Mutating a minibinder against a NUDIX domain-containing protein

The target is a NUDIX domain-containing protein from Pseudomonadota.

Target sequence: MPSQERFLPHVTVASVVKDGDRYLMVEEISNGKRVLNQPAGHLEPNESLVEAAVREVHEETGWITRATAYLGVTLITGDNGVTYIRHSFVSTAVEHQEHLTLDSNIVEAHWLSREDIIIFGVPLRHQVVLDVIDQYEAGAAVALDLVRQL

Starting binder sequence: RLTEAQREFAALMRRDPELFERARGYRQRLIERSRRRRGRRPSEEEREEAERERRELSRFWEEIRRRFGEDFDELLEFFNELEAQ

This is the structural model for those sequences.
Amino acid sequence: MPSQERFLPHVTVASVVKDGDRYLMVEEISNGKRVLNQPAGHLEPNESLVEAAVREVHEETGWITRATAYLGVTLITGDNGVTYIRHSFVSTAVEHQEHLTLDSNIVEAHWLSREDIIIFGVPLRHQVVLDVIDQYEAGAAVALDLVRQL
Amino acid sequence: RLTEAQREFAALMRRDPELFERARGYRQRLIERSRRRRGRRPSEEEREEAERERRELSRFWEEIRRRFGEDFDELLEFFNELEAQ
Repeated sequence: MPSQERFLPHVTVASVVKDGDRYLMVEEISNGKRVLNQPAGHLEPNESLVEAAVREVHEETGWITRATAYLGVTLITGDNGVTYIRHSFVSTAVEHQEHLTLDSNIVEAHWLSREDIIIFGVPLRHQVVLDVIDQYEAGAAVALDLVRQL
Repeated sequence: RLTEAQREFAALMRRDPELFERARGYRQRLIERSRRRRGRRPSEEEREEAERERRELSRFWEEIRRRFGEDFDELLEFFNELEAQ
């Protein structure tokens, strides 16, 4: 029988970072269009999922954060045919490095209430953006020690 | 092609353009203030001001939710499209 090539989905992380009634959001350029997302990105070699989540928030917003809980995993098939395995975390904001140069595709970071996210006038990257906020508000977060690094 | 809810919403906004402009003004200030902060958290004073502004618009959004119910999210997206013009 011929050997099969392994299915290689993209492992990504995202962070729900809350302060009061506001969430840390990223306005970014995707395919020439402005979209709104949580701070998010790919898992890279030689880091844990938690380390990736903290790194992506820092790279995209200049915020240093600490992960405090896990919101689970969402399987998403994008319009490009790529399957994403997106792990979502809850984090607290620790320190803002205001002078950090952000990636050229990042327009700005924003602290927005759920209502303000909806009326901001920039489309969401994916429906998962509001779904995970709603899951968090419904109490779906679980202990971070469920996510293990060996 | 507009849904019936979208047509009714557009007609309401034409009859009360001042309410529409108040909602647009809030969105414009939200965007401008947020970009000026460059990722910083809003101060307590900024939070209080934003909350007052949201309260002034709360009757607008509550009335829209009451009138249109299950179509509320669709109408918010439509409102955003009108602003993009």

All structures and binding effects described here are computed predictions, not measurements.

1. The binder receives lysine in place of Arg41 and leucine in place of Arg47. Both arginines form salt bridges with target Asp19, and Arg41 also lies against Trp63 and Trp111. The pair is predicted to be neutral, so the starting design remains the running best. Lys41 keeps the charge and the contacts, while Leu47 gives up its salt bridge but removes a positive charge near target Arg22, perhaps an even trade.

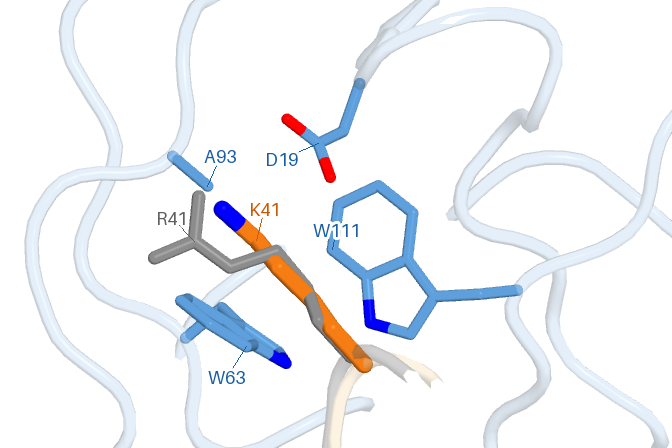
Lysine in place of Arg41 near target Asp19, Trp63 and Trp111, with the old side chain gray, the new one orange and target residues blue. In every panel, a dashed line is a polar contact in that particular model; the discussion ignores those that don't recur across predictions.

2. Glutamine replaces binder Leu30, which rests against target Asp116, Ile119 and Phe120, and lysine replaces Arg40, which touches target Glu98. Predicted affinity decreases. Lys40 gains a salt bridge with Glu98, but Gln30 only grazes Asp116. The lost hydrophobic contact probably outweighs the new ion pair.

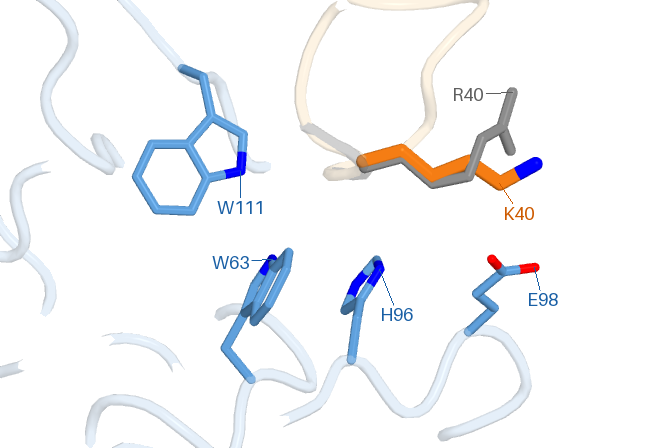
Lysine in place of Arg40, with target Trp63, His96, Glu98 and Trp111.

3. Phenylalanine replaces binder Tyr26, which hydrogen-bonds to target Asp116 and touches Ile119, and tyrosine replaces Arg38, a loop residue skimming target His96, Glu108 and Ala109. The variant is far less likely to bind, by the model, which cannot place it reliably. Phenylalanine lacks the hydroxyl for the Asp116 bond, a plausible cause, though Tyr38 may share responsibility.

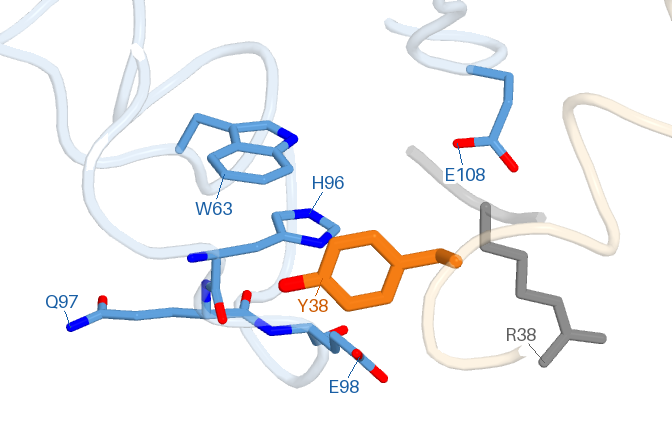
Tyrosine in place of Arg38, overlaid on the earlier pose near target His96, Glu98 and Glu108.

4. Binder Arg38, at the fringe of the interface, becomes glycine, and Trp61, which lies against target Ile119, becomes phenylalanine. Predicted affinity increases, and this design becomes the running best. Gly38 brushes target residues 108 to 111, Phe61 meets Glu115, and binder Ser34 now touches Phe120. A more flexible loop or a smaller ring may ease the fit; the trial cannot separate them.

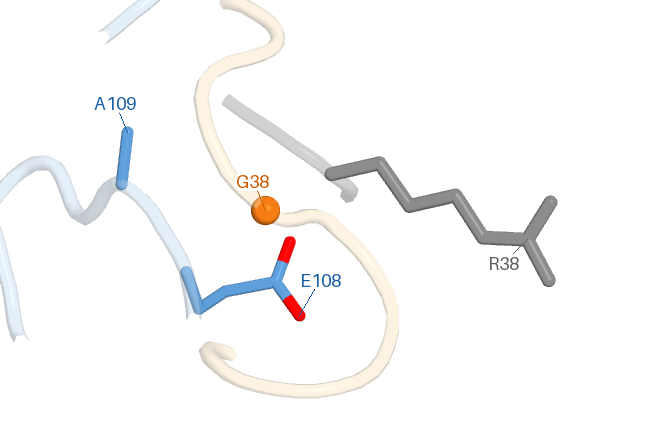
Glycine in place of Arg38, with target Glu108 and Ala109.

5. This trial puts aspartate in place of binder Leu30, against target Ile119 and Phe120, and glutamate in place of Arg54, which pairs with target Asp21 and Glu115 and hydrogen-bonds to Ser113. The design ranks far worse. Asp30 finds target Arg22 but sits near the like-charged Asp116, Glu54 makes no lasting contact, and binder Tyr26 loses its hydrogen bond. A carboxylate probably suits the leucine's partly greasy, partly acidic site poorly.

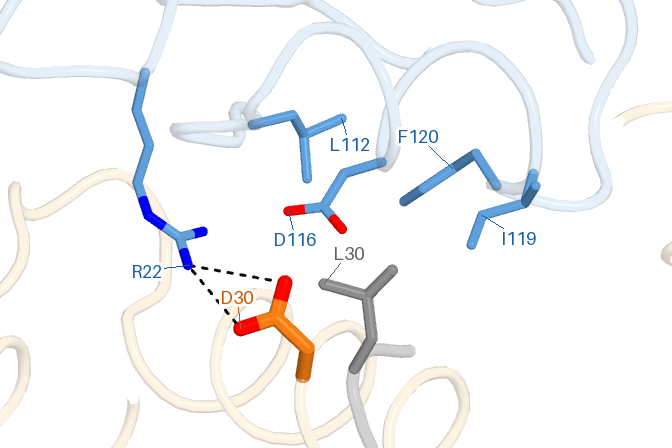
Aspartate in place of Leu30, with target Arg22, Asp116, Ile119 and Phe120.

6. Leucine replaces Ala10 in the binder's first helix, and arginine replaces Ala84 in its last. Neither alanine holds a contact with the target. The mutations are predicted to be beneficial and join the running best. Arg84 hydrogen-bonds to the backbone of target Gly121 and lies against Pro123, while Leu10 stays out of the interface. The arginine's long reach is the likelier explanation, although an indirect effect of Leu10 remains possible.

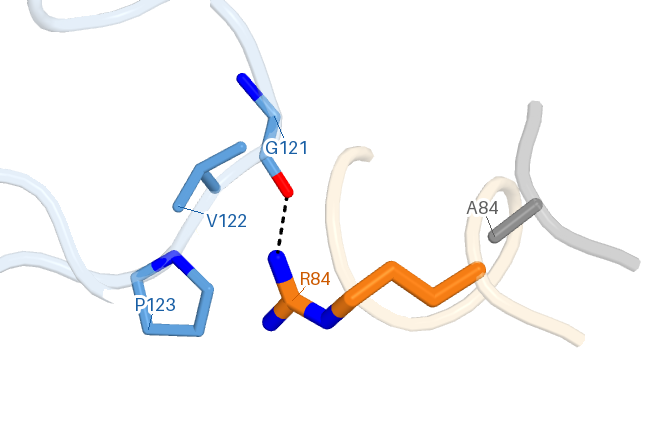
Arginine in place of Ala84, with target Gly121, Val122 and Pro123.

7. Serine replaces binder Arg54, the partner of target Asp21, and tryptophan returns in place of Phe61, which now contacts target Glu115, Ile118 and Ile119. Predicted affinity decreases sharply. Ser54 hydrogen-bonds to Asp116, but Trp61 only brushes Ile119, and binder Tyr26 loses its hold on both those residues. The larger ring may fit poorly and unsettle its neighbours.

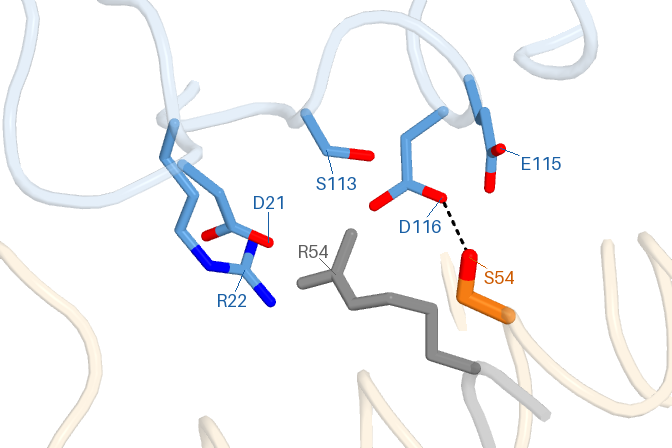
Serine in place of Arg54, with target Asp21, Arg22, Glu115 and Asp116.

8. The binder takes leucine in place of Ile31, which touches target Phe120; tyrosine in place of Leu57, which touches Glu115 and Ile119; and aspartate in place of Ser58, which hydrogen-bonds to Glu115. The result ranks far worse. Leu31 still meets Phe120, but Tyr57 and Asp58 are disengaged, and binder Phe61 loses Glu115. Repulsion between Asp58 and that glutamate is one possible cause.

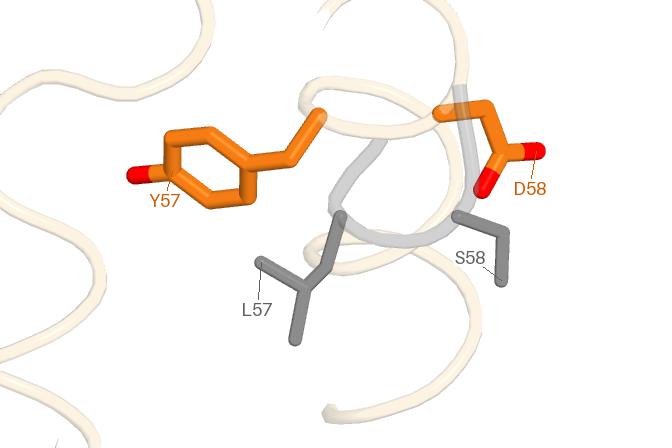
Tyrosine in place of Leu57 and aspartate in place of Ser58, with the old binder overlaid on the new pose and no target residue close enough to draw.

9. Serine replaces binder Ala50, which skims target Arg22, and glutamates replace Leu57 and Phe61, both against target Glu115 and Ile119. By the model, this variant is less likely to bind. Ser50 behaves like the alanine, Glu57 loses touch with the target, and Glu61 only grazes Glu115. Exchanging hydrophobic cover for negative charge beside an acidic residue probably accounts for the decline.

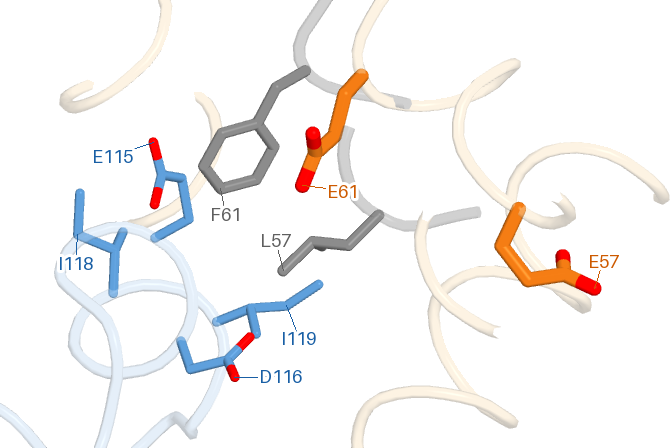
Glutamates in place of Leu57 and Phe61, with target Glu115, Asp116, Ile118 and Ile119.

10. Asparagine replaces binder Leu57, which touches target Glu115 and Ile119, while aspartate replaces Glu70 and arginine replaces Glu77, neither of which engages the target. Predicted affinity increases, and all three mutations enter the running best. Arg77 hydrogen-bonds to target Gln127; Asn57 and Asp70 make no lasting contact. Binder Arg35 and Arg54 gain salt bridges with Glu108 and Asp116, though Leu30 loses Phe120. A more positive binder may suit this acidic surface, but no single mutation can be credited.

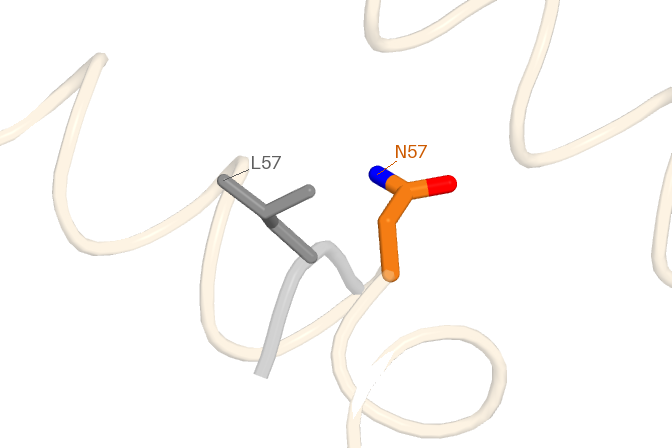
Asparagine in place of Leu57, with the old binder overlaid on the new pose and no target residue near enough to show.

11. Proline replaces binder Tyr26, which bonds to target Asp116 and touches Ile119, and phenylalanine replaces Arg40, next to target Glu98. The pair is predicted to be strongly deleterious, and no trustworthy complex emerges. Proline removes both the ring and the hydroxyl and tends to break helices, so it is the stronger suspect.

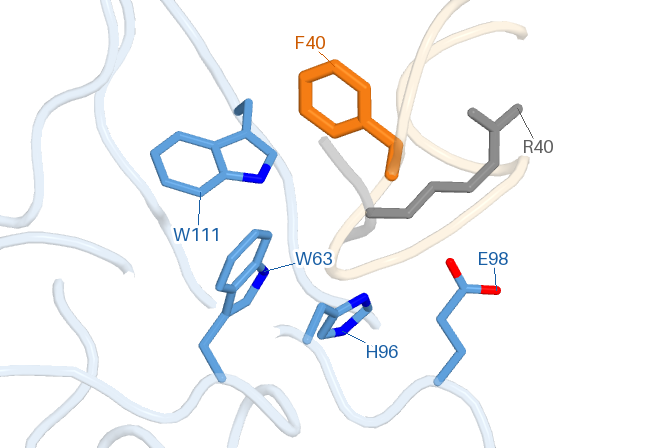
Phenylalanine in place of Arg40, overlaid on the earlier pose near target Trp63, His96, Glu98 and Trp111.

12. Binder Tyr26 becomes asparagine and Leu30 becomes arginine; both old residues contact target Asp116 and Ile119. The design ranks far worse. Asn26 no longer engages the target, and Arg30 forms a salt bridge with Asp116 while binder Arg54 loses its own. The new ion pair apparently cannot make up for the tyrosine's hydrogen bond and the hydrophobic cover over Ile119.

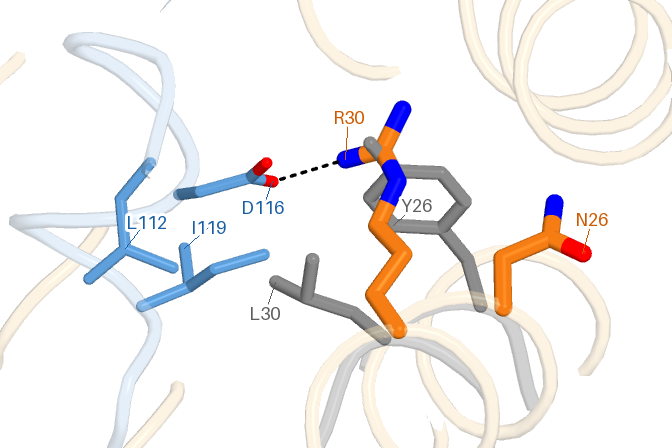
Asparagine in place of Tyr26 and arginine in place of Leu30, with target Leu112, Asp116 and Ile119.

13. Lysine replaces binder Arg54, which pairs with target Asp21, Glu115 and Asp116, and asparagine replaces Arg77, which bonds to target Gln127. Predicted affinity is about unchanged, and the running best stands. Lys54 keeps only the Asp21 bridge, Asn77 merely brushes Ile118, and binder Leu30 regains Phe120. The lost polar contacts seem to be worth little, perhaps because water competes for them.

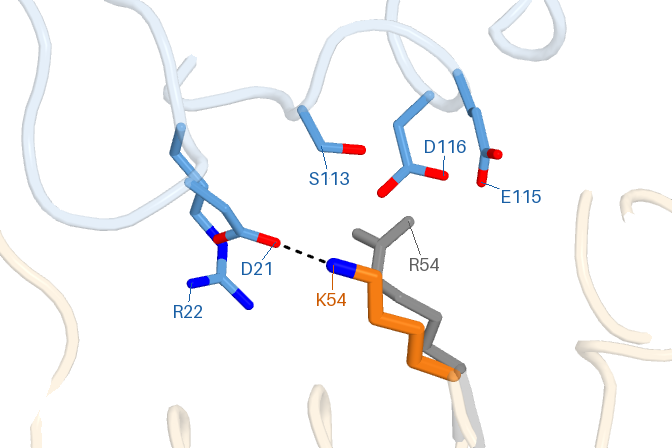
Lysine in place of Arg54, with target Asp21, Ser113, Glu115 and Asp116.

14. The mutations are glutamate in place of binder Arg40, beside target Glu98, and leucine in place of Phe61, against target Glu115 and Ile119. The model finds this design less likely to bind. Glu40 touches Trp63 and hydrogen-bonds to His96 but brings a like charge near Glu98, while Leu61 keeps only Ile119. Either repulsion or reduced packing could be responsible.

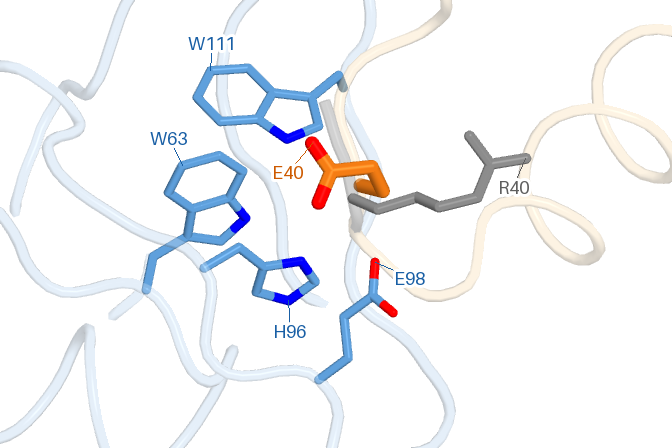
Glutamate in place of Arg40, with target Trp63, His96, Glu98 and Trp111.

15. Tyrosine replaces binder Asn57, which has no stable partner, and alanine replaces Arg84, which bonds to the backbone of target Gly121. The combination is predicted to be deleterious. Tyr57 reaches Ile119, but Ala84 touches nothing, and binder Arg77 loses Gln127. This fits a useful role for Arg84, although tyrosine at position 57 also accompanied the loss in trial 8.

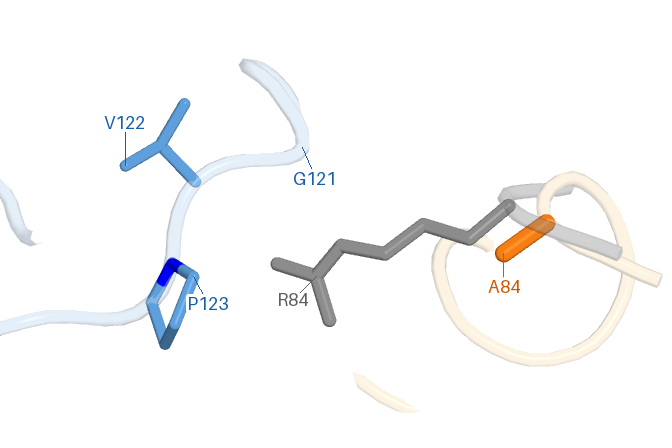
Alanine in place of Arg84, with target Gly121, Val122 and Pro123.

16. Serine replaces binder Leu30, against target Asp116 and Ile119, and tryptophan replaces Phe72, against target Glu115. A large decrease in predicted affinity follows. Trp72 keeps its contact, whereas Ser30 leaves Ile119 and hardly reaches Asp116. As with the other polar residues tried at position 30, lost hydrophobic packing is the likely cost, though the bulk of Trp72 may add to it.

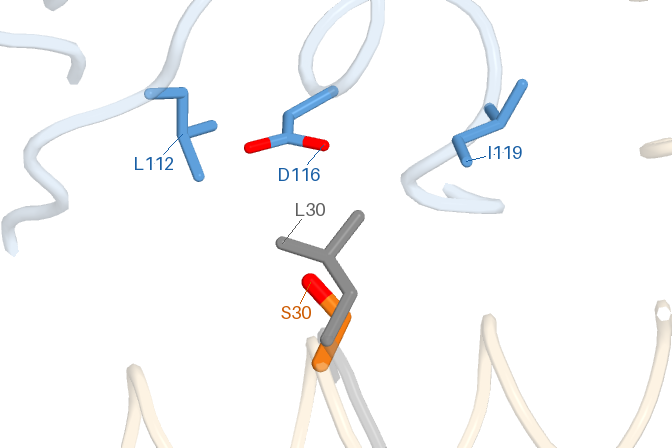
Serine in place of Leu30, with target Leu112, Asp116 and Ile119.

17. Aspartate replaces binder Ser34, which hydrogen-bonds to target His110 and touches Phe120, and methionine replaces Arg40, beside target Glu98. The variant ranks far worse. Asp34 stays against Phe120 but loses the hydrogen bond, and Met40 only skims His96 and Trp111. Holding a charge against an aromatic ring without a bonding partner is probably costly.

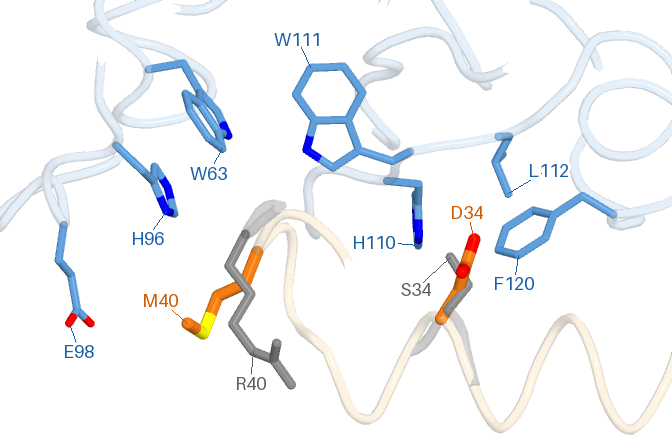
Aspartate in place of Ser34 and methionine in place of Arg40, with target His96, Glu98, His110 and Phe120.

18. Phenylalanine replaces binder Ile31, which contacts target Phe120, and serine replaces Leu76, which covers target Ile118 and Ile119. Binding becomes far less likely, by the model. Phe31 still meets Phe120, but Ser76 only grazes Ile118. Uncovering the isoleucines is the simplest explanation, though a poor fit of Phe31 cannot be excluded.

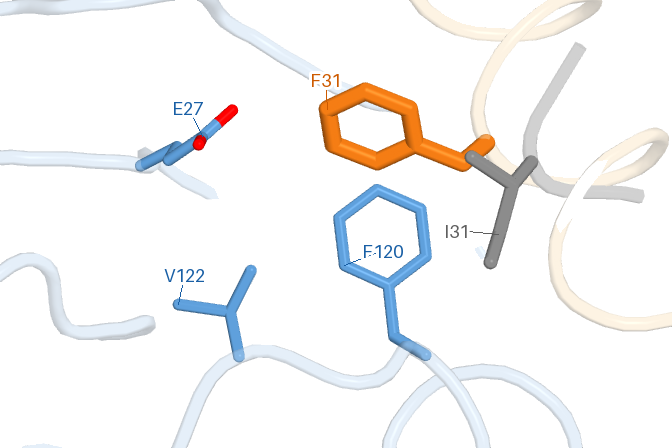
Phenylalanine in place of Ile31, with target Glu27, Phe120 and Val122.

19. Alanine replaces binder Arg40, beside target Glu98, and glutamate replaces Arg54, the partner of target Asp21, Glu115 and Asp116. The pair is predicted to be neutral and is not carried forward. Ala40 keeps only faint contacts, and Glu54 pairs with target Arg22, perhaps offsetting its closeness to Asp21 and Asp116. Neither arginine appears essential, which suggests that the accompanying mutations drove much of the loss in trials 2, 5, 7, 11 and 17.

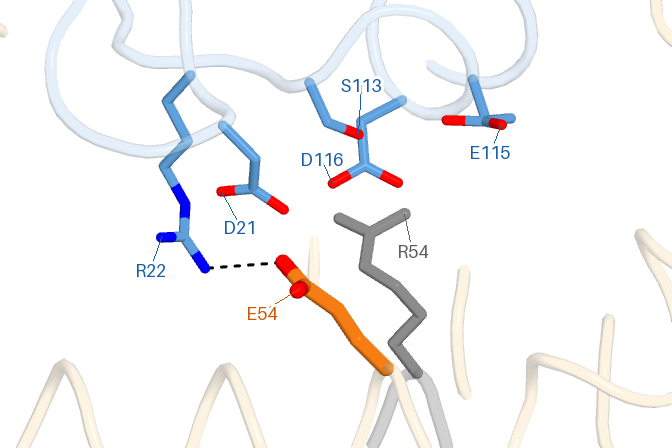
Glutamate in place of Arg54, with target Asp21, Arg22, Glu115 and Asp116.

The best design overall comes from trial 10. It carries Leu10, Gly38, Asn57, Phe61, Asp70, Arg77 and Arg84, ranks far better than the start, and has a confidently predicted interface.

Final binder sequence: RLTEAQREFLALMRRDPELFERARGYRQRLIERSRRRGGRRPSEEEREEAERERRENSRFFEEIRRRFGDDFDELLRFFNELERQ

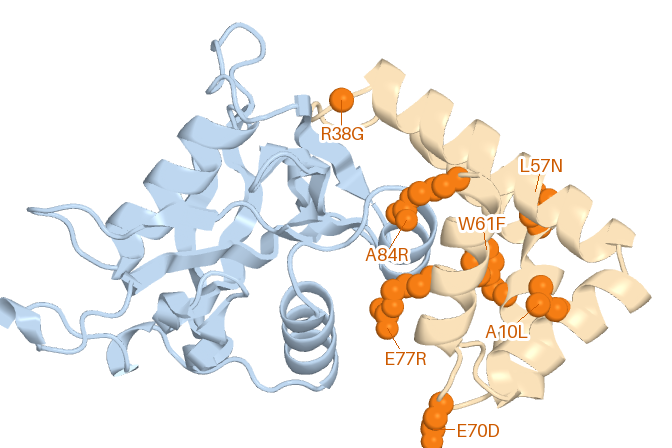
The final complex, with the target pale blue, the binder pale orange and side chains that differ from the start as orange spheres.

The predictions favor a binder that covers the target's helical stretch from Glu115 to Phe120, although every trial combined mutations, so individual roles are inferred. At the center, they favor binder Tyr26, with its hydroxyl on target Asp116, and hydrophobic Leu30, Ile31, Phe61 and Leu76 over target Ile118, Ile119 and Phe120. Small, uncharged Ser34 suits target His110. Around the edge, the preferred design has glycine at binder position 38, a positive residue at 41 facing target Asp19, and Arg84 reaching the backbone of Gly121. Binder positions 40, 47, 54 and 77 tolerate at least some substitutions.

The predictions disfavor replacing binder Tyr26, putting polar residues at 30 or 76, enlarging or shrinking Phe61, and adding carboxylates at 34, 58 or 61. In these models, a new salt bridge does not appear to repay lost packing at the hydrophobic center.